The binder, a nanobody, covers a patch of helices and loops on FtsE, a cell division ATP-binding protein from Mycobacterium tuberculosis. This surface is rich in arginines, with nonpolar side chains lying between them. All structures and outcomes here are computed rather than measured, so real binding may differ.

Target sequence: MMITLDHVTKQYKSSARPALDDINVKIDKGEFVFLIGPSGSGKSTFMRLLLAAETPTSGDVRVSKFHVNKLRGRHVPKLRQVIGCVFQDFRLLQQKTVYDNVAFALEVIGKRTDAINRVVPEVLETVGLSGKANRLPDELSGGEQQRVAIARAFVNRPLVLLADEPTGNLDPETSRDIMDLLERINRTGTTVLMATHDHHIVDSMRQRVVELSLGRLVRDEQRGVYGMDR

Starting binder: EVQLVESGGGLVQPGGSLRLSCAASGFTFSTVYTGWFRQAPGQEREFVAAIRLGDGDTDYSDSAEGRFTISRDNAKNTVYLQMNSLKPEDTGVYFCARDLLAGFGGFYEVWGQGTQVTVSS

Numbering runs sequentially along each chain, not by an antibody scheme. At the outset, the binder's CDR1 loop touches target Ala53, Val76 and Arg91, CDR2 meets Arg72 and Arg74, and CDR3 reaches from Pro77 to Arg152. Each candidate is built on, and compared with, the best design so far, called the template.

## Candidate 1

In the Tyr33Leu and Ala102Phe variant, the predicted interaction with the target is weakened. The new CDR3 phenylalanine reaches target Leu93 and Phe104, but in CDR1 the leucine gives up tyrosine's hydrogen bond to the target's Ala52 backbone and its contact with Val76. The whole binder also shifts, so neither swap can be judged alone. The template stays.

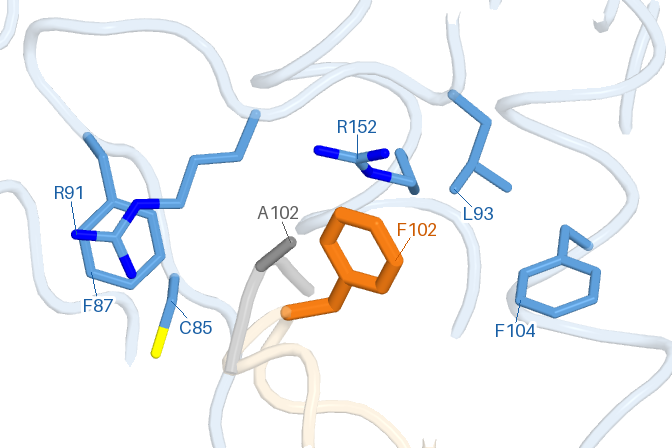
Ala102Phe near target Arg91, Leu93, Phe104 and Arg152, with the old side chain gray, the new one orange and target residues blue. In every panel, a dashed line is a polar contact in that particular model; a bond that most other predictions lack is treated as absent in the text.

## Candidate 2

Modeling suggests that, with Ser30Glu and Ala102Phe, the binder gains affinity. CDR1 position 30, previously without a steady partner, forms a salt bridge with target Arg48. Position 102 leaves target Arg91 and Arg152 for Leu51, Cys85 and Phe87, a nonpolar setting suited to an aromatic ring. Either change may help, and both enter the template.

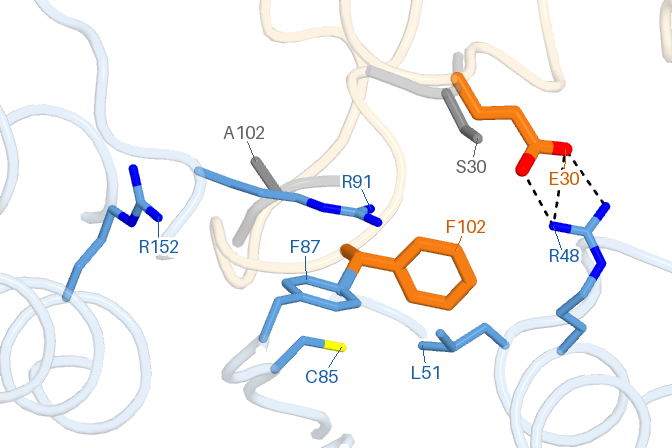
Ser30Glu and Ala102Phe with target Arg48, Leu51, Cys85 and Phe87.

## Candidate 3

For the Phe29Tyr and Gly105Pro variant, binding is expected to deteriorate. Either ring at CDR1 position 29 rests on target Arg91. In CDR3, proline lies against target Gln81, Ala105 and Asn156, where glycine only skimmed the surface, while binder Phe102 loses target Phe87. These contacts do not clearly explain the decline, and the template is unchanged.

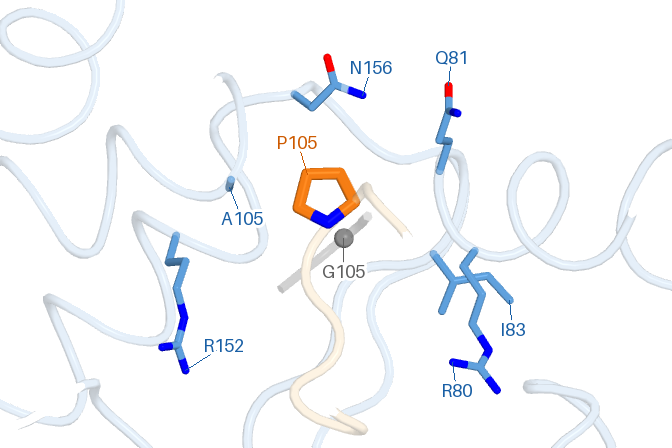
Gly105Pro with target Gln81, Ala105 and Asn156.

## Candidate 4

Predicted affinity for the Asp59Gln variant goes down sharply. This CDR2 aspartate forms salt bridges with target Arg72 and Arg74 and a hydrogen bond to the Arg74 backbone. With neutral glutamine, the binder cannot be placed reliably, which suggests that the carboxylate anchors it. Asp59 stays.

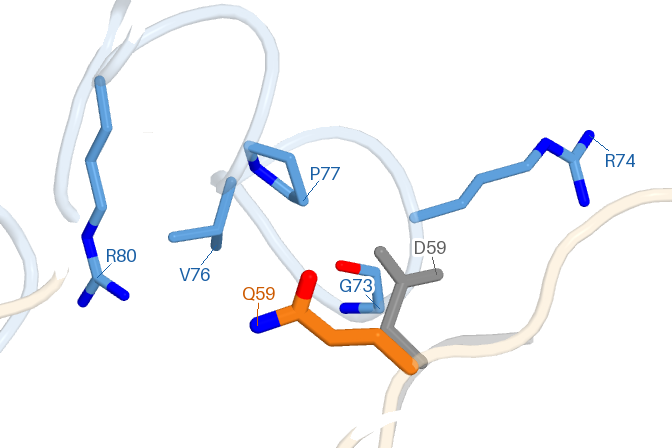
Asp59Gln near target Gly73 and Arg74, with the old binder laid onto the new pose.

## Candidate 5

The binder is changed by Tyr108Met and Glu109Trp, and modeled binding is impaired. At the end of CDR3, methionine loses tyrosine's contact with target Pro77. Tryptophan takes up Pro77 but abandons target Phe104 and Val108, which glutamate touched. The extra bulk apparently makes a poor trade, and both swaps are dropped.

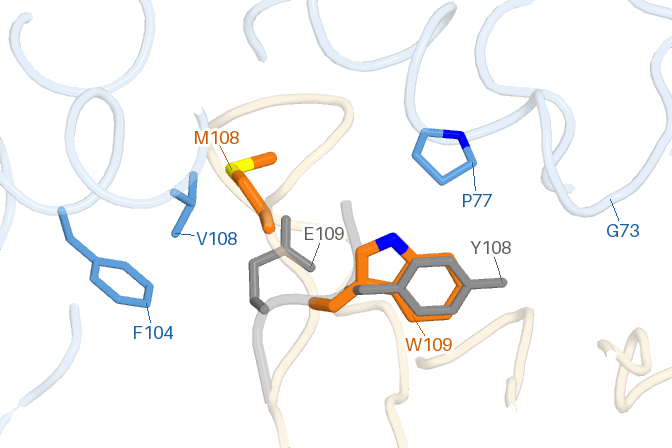
Tyr108Met and Glu109Trp with target Pro77, Phe104 and Val108.

## Candidate 6

In the Phe29Glu and Val32Trp variant, the computed interaction is greatly weakened. Glutamate only grazes target Arg91, where phenylalanine lay, so an opposite charge does not guarantee a salt bridge. Tryptophan spreads from target Ala53 to Arg48 and Glu54, and binder Glu30 loses its bridge to Arg48, possibly through crowding. Neither CDR1 swap is kept.

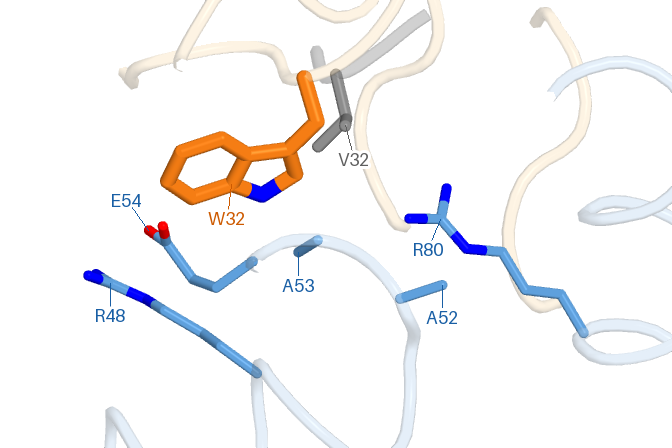
Val32Trp with target Arg48, Ala53 and Glu54.

## Candidate 7

Modeling suggests that, with Tyr33Leu, Phe102Leu, Phe104Gly and Phe107Gly, the binder roughly retains its affinity. Leu33 keeps target Val76, while position 102 moves from the target's Leu51 patch toward Leu93 and Arg152. Both glycines surrender most of their rings' contacts, and binder Arg52 finds new hydrogen bonds to the target backbone. The four rings seem dispensable as a group, but the template stays.

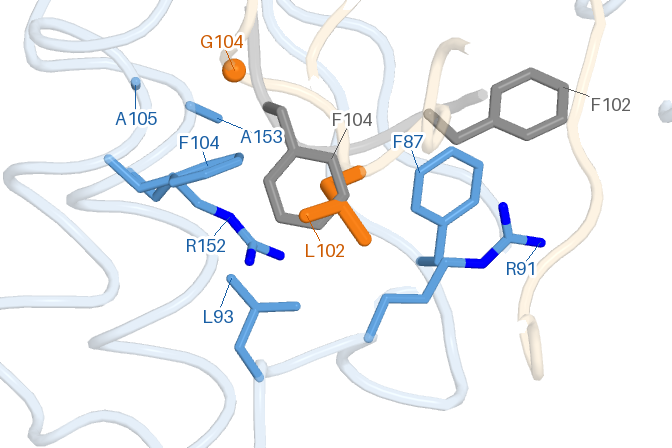
Phe102Leu and Phe104Gly with target Leu93, Phe104 and Arg152.

## Candidate 8

For the Val32Tyr variant, modeled binding deteriorates. Tyrosine keeps valine's contact with target Ala53 and adds a hydrogen bond to Arg48, but binder Phe29, Leu101 and Phe102 each lose a partner. A large ring here may unsettle its neighbors more than the new bond repays. Valine remains.

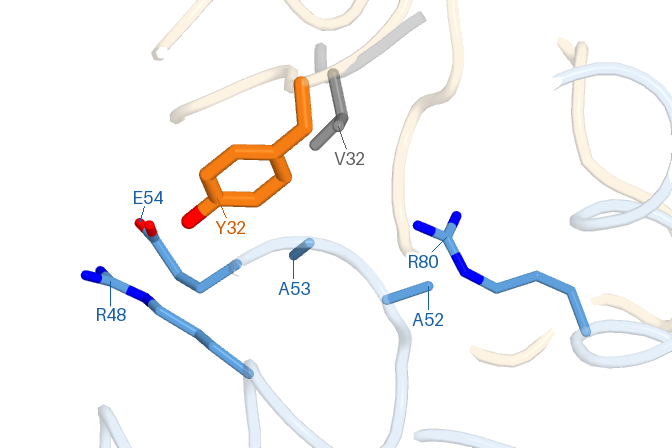
Val32Tyr with target Arg48 and Ala53.

## Candidate 9

Predicted affinity for the Phe29Tyr, Tyr33Thr, Gly103Gln and Phe104Thr variant falls steeply. Tyr29 adds hydrogen bonds to the target backbone, and Thr33 still touches target Val76. Binder positions 103 and 104 leave target Arg152 and bond to the backbone at Gln81. Nonpolar contact with target Leu93 and Phe104 disappears, as does the Arg48 salt bridge, perhaps outweighing the new bonds. The template is unchanged.

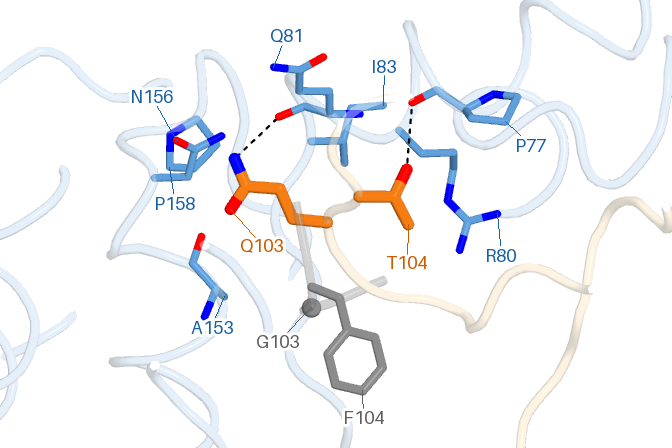
Gly103Gln and Phe104Thr near target Pro77, Gln81 and Asn156, with the old binder laid onto the new pose.

## Candidate 10

The swaps are Gly105Pro and Phe107Gly, and a slight enhancement of binding is predicted. Proline turns glancing contact into packing against target Gln81, Ala153 and Asn156, and may stiffen CDR3. Position 107 largely releases target Val76, Pro77 and Arg80. Since the same proline appears in candidate 3, its value may depend on the accompanying swap. Both join the template.

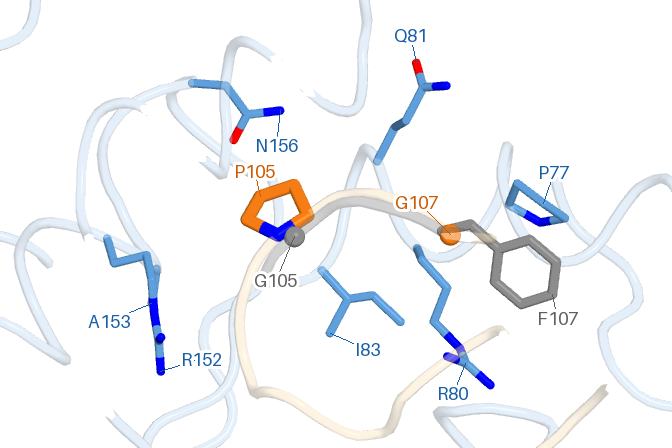
Gly105Pro and Phe107Gly with target Pro77, Gln81, Ala153 and Asn156.

## Candidate 11

In the Phe104Leu and Tyr108Ala variant, the modeled interaction is severely weakened. In the template, binder Phe104 lies against the target's Phe104, Ala105, Val108 and Arg152, while Tyr108 covers target Pro77 and bonds to the Gly73 backbone. Alanine has neither ring nor hydroxyl to offer, but the variant's placement is too uncertain to show which swap matters. Both are discarded.

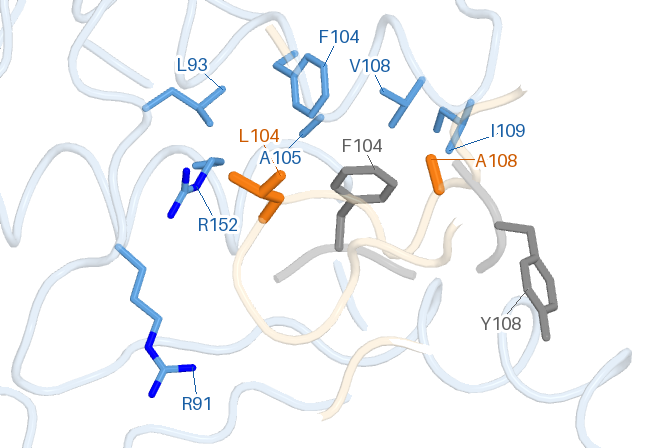
Phe104Leu and Tyr108Ala near target Phe104, Val108 and Arg152, with the old binder laid onto the new pose.

## Candidate 12

With Phe29Tyr, Tyr33Leu, Gly54Ser and Asp99Leu, modeling suggests that the binder gains affinity. Tyr29 keeps target Arg91, and Leu33 keeps target Gly73 and Val76. In CDR2, serine adds a hydrogen bond to the target's Ala53 backbone. In CDR3, position 99 trades a salt bridge with target Arg80 for packing against Pro77 and Arg80, plausibly because arginine also offers a nonpolar stem. All four carry forward, sharing the credit.

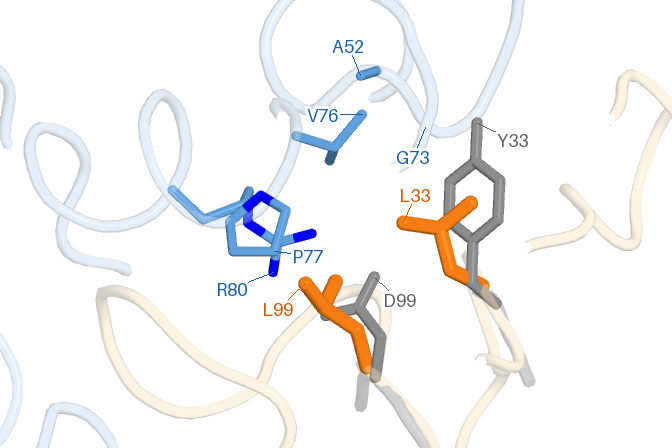
Tyr33Leu and Asp99Leu with target Gly73, Val76, Pro77 and Arg80.

## Candidate 13

For the Phe102Leu and Glu109Asp variant, binding is expected to remain about the same. Leucine loses the ring's contacts with target Leu51, Phe87 and Arg91, but its backbone bonds to Arg152, perhaps compensating. Either acid at position 109 merely brushes target Phe104. The template stays.

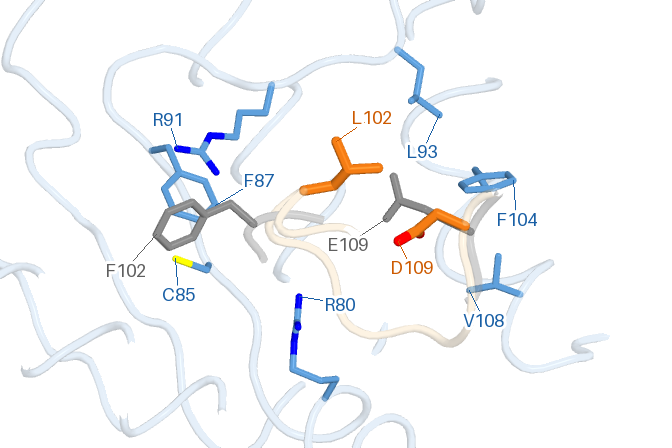
Phe102Leu and Glu109Asp with target Phe87, Arg91 and Phe104.

## Candidate 14

Predicted affinity for the Phe104Gly variant goes up. The ring lay against target Leu93, Phe104, Ala105 and Arg152, whereas glycine hardly makes contact, so its own packing cannot explain the gain. Removing the side chain may let CDR3 settle, since binder Leu101 now reaches target Ala53 and Phe102 takes over target Leu93. Glycine enters the template.

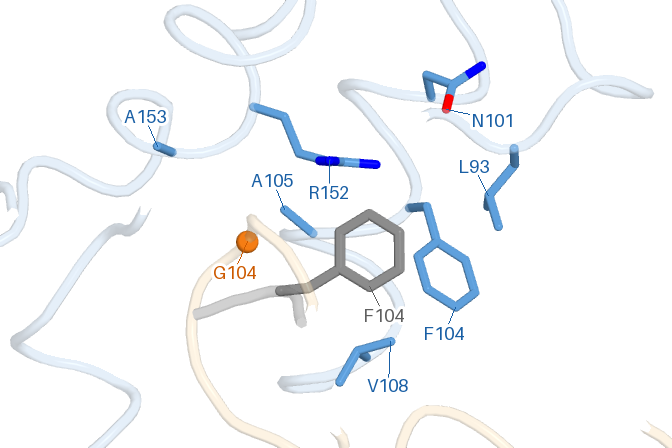
Phe104Gly with target Leu93, Phe104, Ala105 and Arg152.

## Candidate 15

The binder receives Leu99Gln and Pro105Met, and predicted binding is impaired. Glutamine hydrogen-bonds to target Arg80 but loses Pro77. Methionine leaves proline's place at target Gln81 and Asn156 for Phe104, Ala105 and Arg152. Less nonpolar contact at position 99 or a looser loop could be responsible. Neither swap is kept.

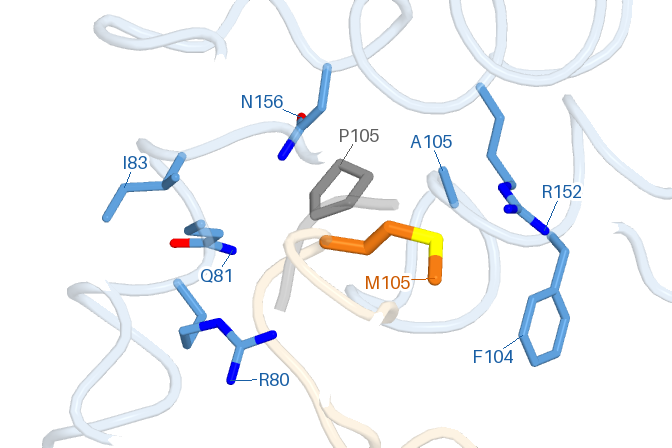
Pro105Met with target Gln81, Phe104, Arg152 and Asn156.

## Candidate 16

In the Gly103Ala variant, the computed interaction is essentially preserved. This CDR3 position exchanges a backbone hydrogen bond with target Cys85 for one with Arg152, and gains contact with target Phe104 and Arg152 just as binder Phe102 loses it. The changes seem to cancel, and glycine stays.

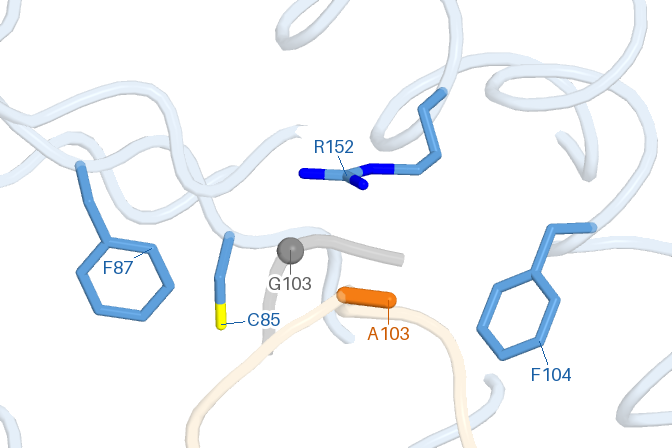
Gly103Ala with target Cys85, Phe104 and Arg152.

## Candidate 17

Modeling suggests that, with Val32Phe and Leu101Gln, the binder loses much of its affinity. Phenylalanine extends beyond target Ala53 to Val76 and Arg80, while binder Leu99 comes away from target Pro77 and Arg80. Glutamine bonds to target Arg48 but forfeits leucine's packing on Leu51 and Ala53. Crowding and lost nonpolar contact may both contribute. The template stays.

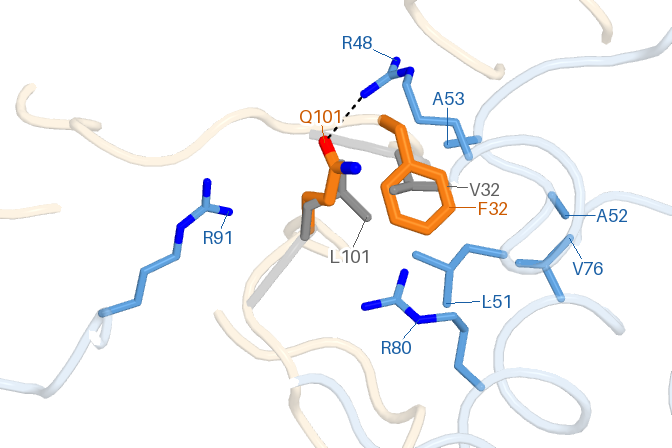
Val32Phe and Leu101Gln with target Arg48, Leu51, Ala53 and Arg80.

## Candidate 18

For the Glu30Gln and Leu99Met variant, binding is predicted to deteriorate. Glutamine replaces the salt bridge to target Arg48 with a hydrogen bond to the Ala53 backbone. Methionine keeps leucine's partners and adds target Val76, although binder Tyr108 loses target Pro77. The missing charge is a plausible cause, but is not tested alone. Both swaps are dropped.

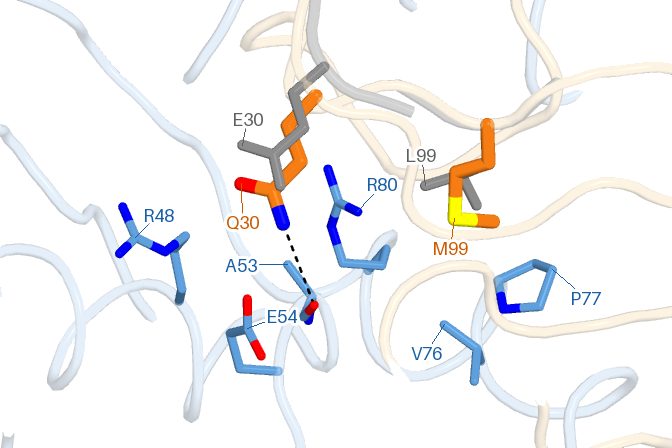
Glu30Gln and Leu99Met with target Arg48, Ala53, Pro77 and Arg80.

## What the predictions favor

The best design is candidate 14, which has a confidently modeled interface and is predicted to bind far better than the start. It carries Phe29Tyr, Ser30Glu, Tyr33Leu, Gly54Ser, Asp99Leu, Ala102Phe, Phe104Gly, Gly105Pro and Phe107Gly.

Final binder: EVQLVESGGGLVQPGGSLRLSCAASGFTYETVLTGWFRQAPGQEREFVAAIRLSDGDTDYSDSAEGRFTISRDNAKNTVYLQMNSLKPEDTGVYFCARLLLFGGPGGYEVWGQGTQVTVSS

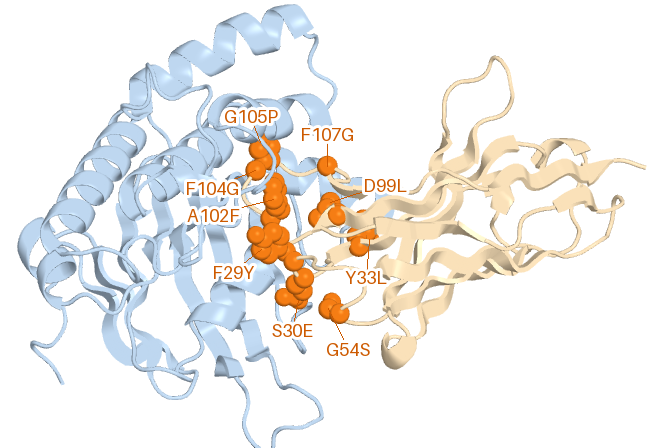
The final complex, with the target pale blue, the binder pale orange and side chains that differ from the start as orange spheres.

The predictions favor acids facing particular target arginines: above all binder Asp59 at Arg72 and Arg74, and probably Glu30 at Arg48. Elsewhere they favor packing, with an aromatic ring at position 29 on target Arg91, Leu99 on target Pro77 and Arg80, Leu101 on target Leu51 and Ala53, and Tyr108 on target Pro77. Phenylalanine or leucine serves at position 102. These packing preferences come from combined swaps, so they are less certain.

In the middle of CDR3, the models favor a small residue at 103 and glycine at 104, with a slight preference for Pro105 paired with Gly107, in a loop whose backbone bonds to target Arg80, Cys85 and Arg91. They argue against neutralizing Asp59, putting a bulky aromatic in place of Val32, and exchanging the nonpolar contacts of Leu99 or Leu101 for a glutamine's hydrogen bond.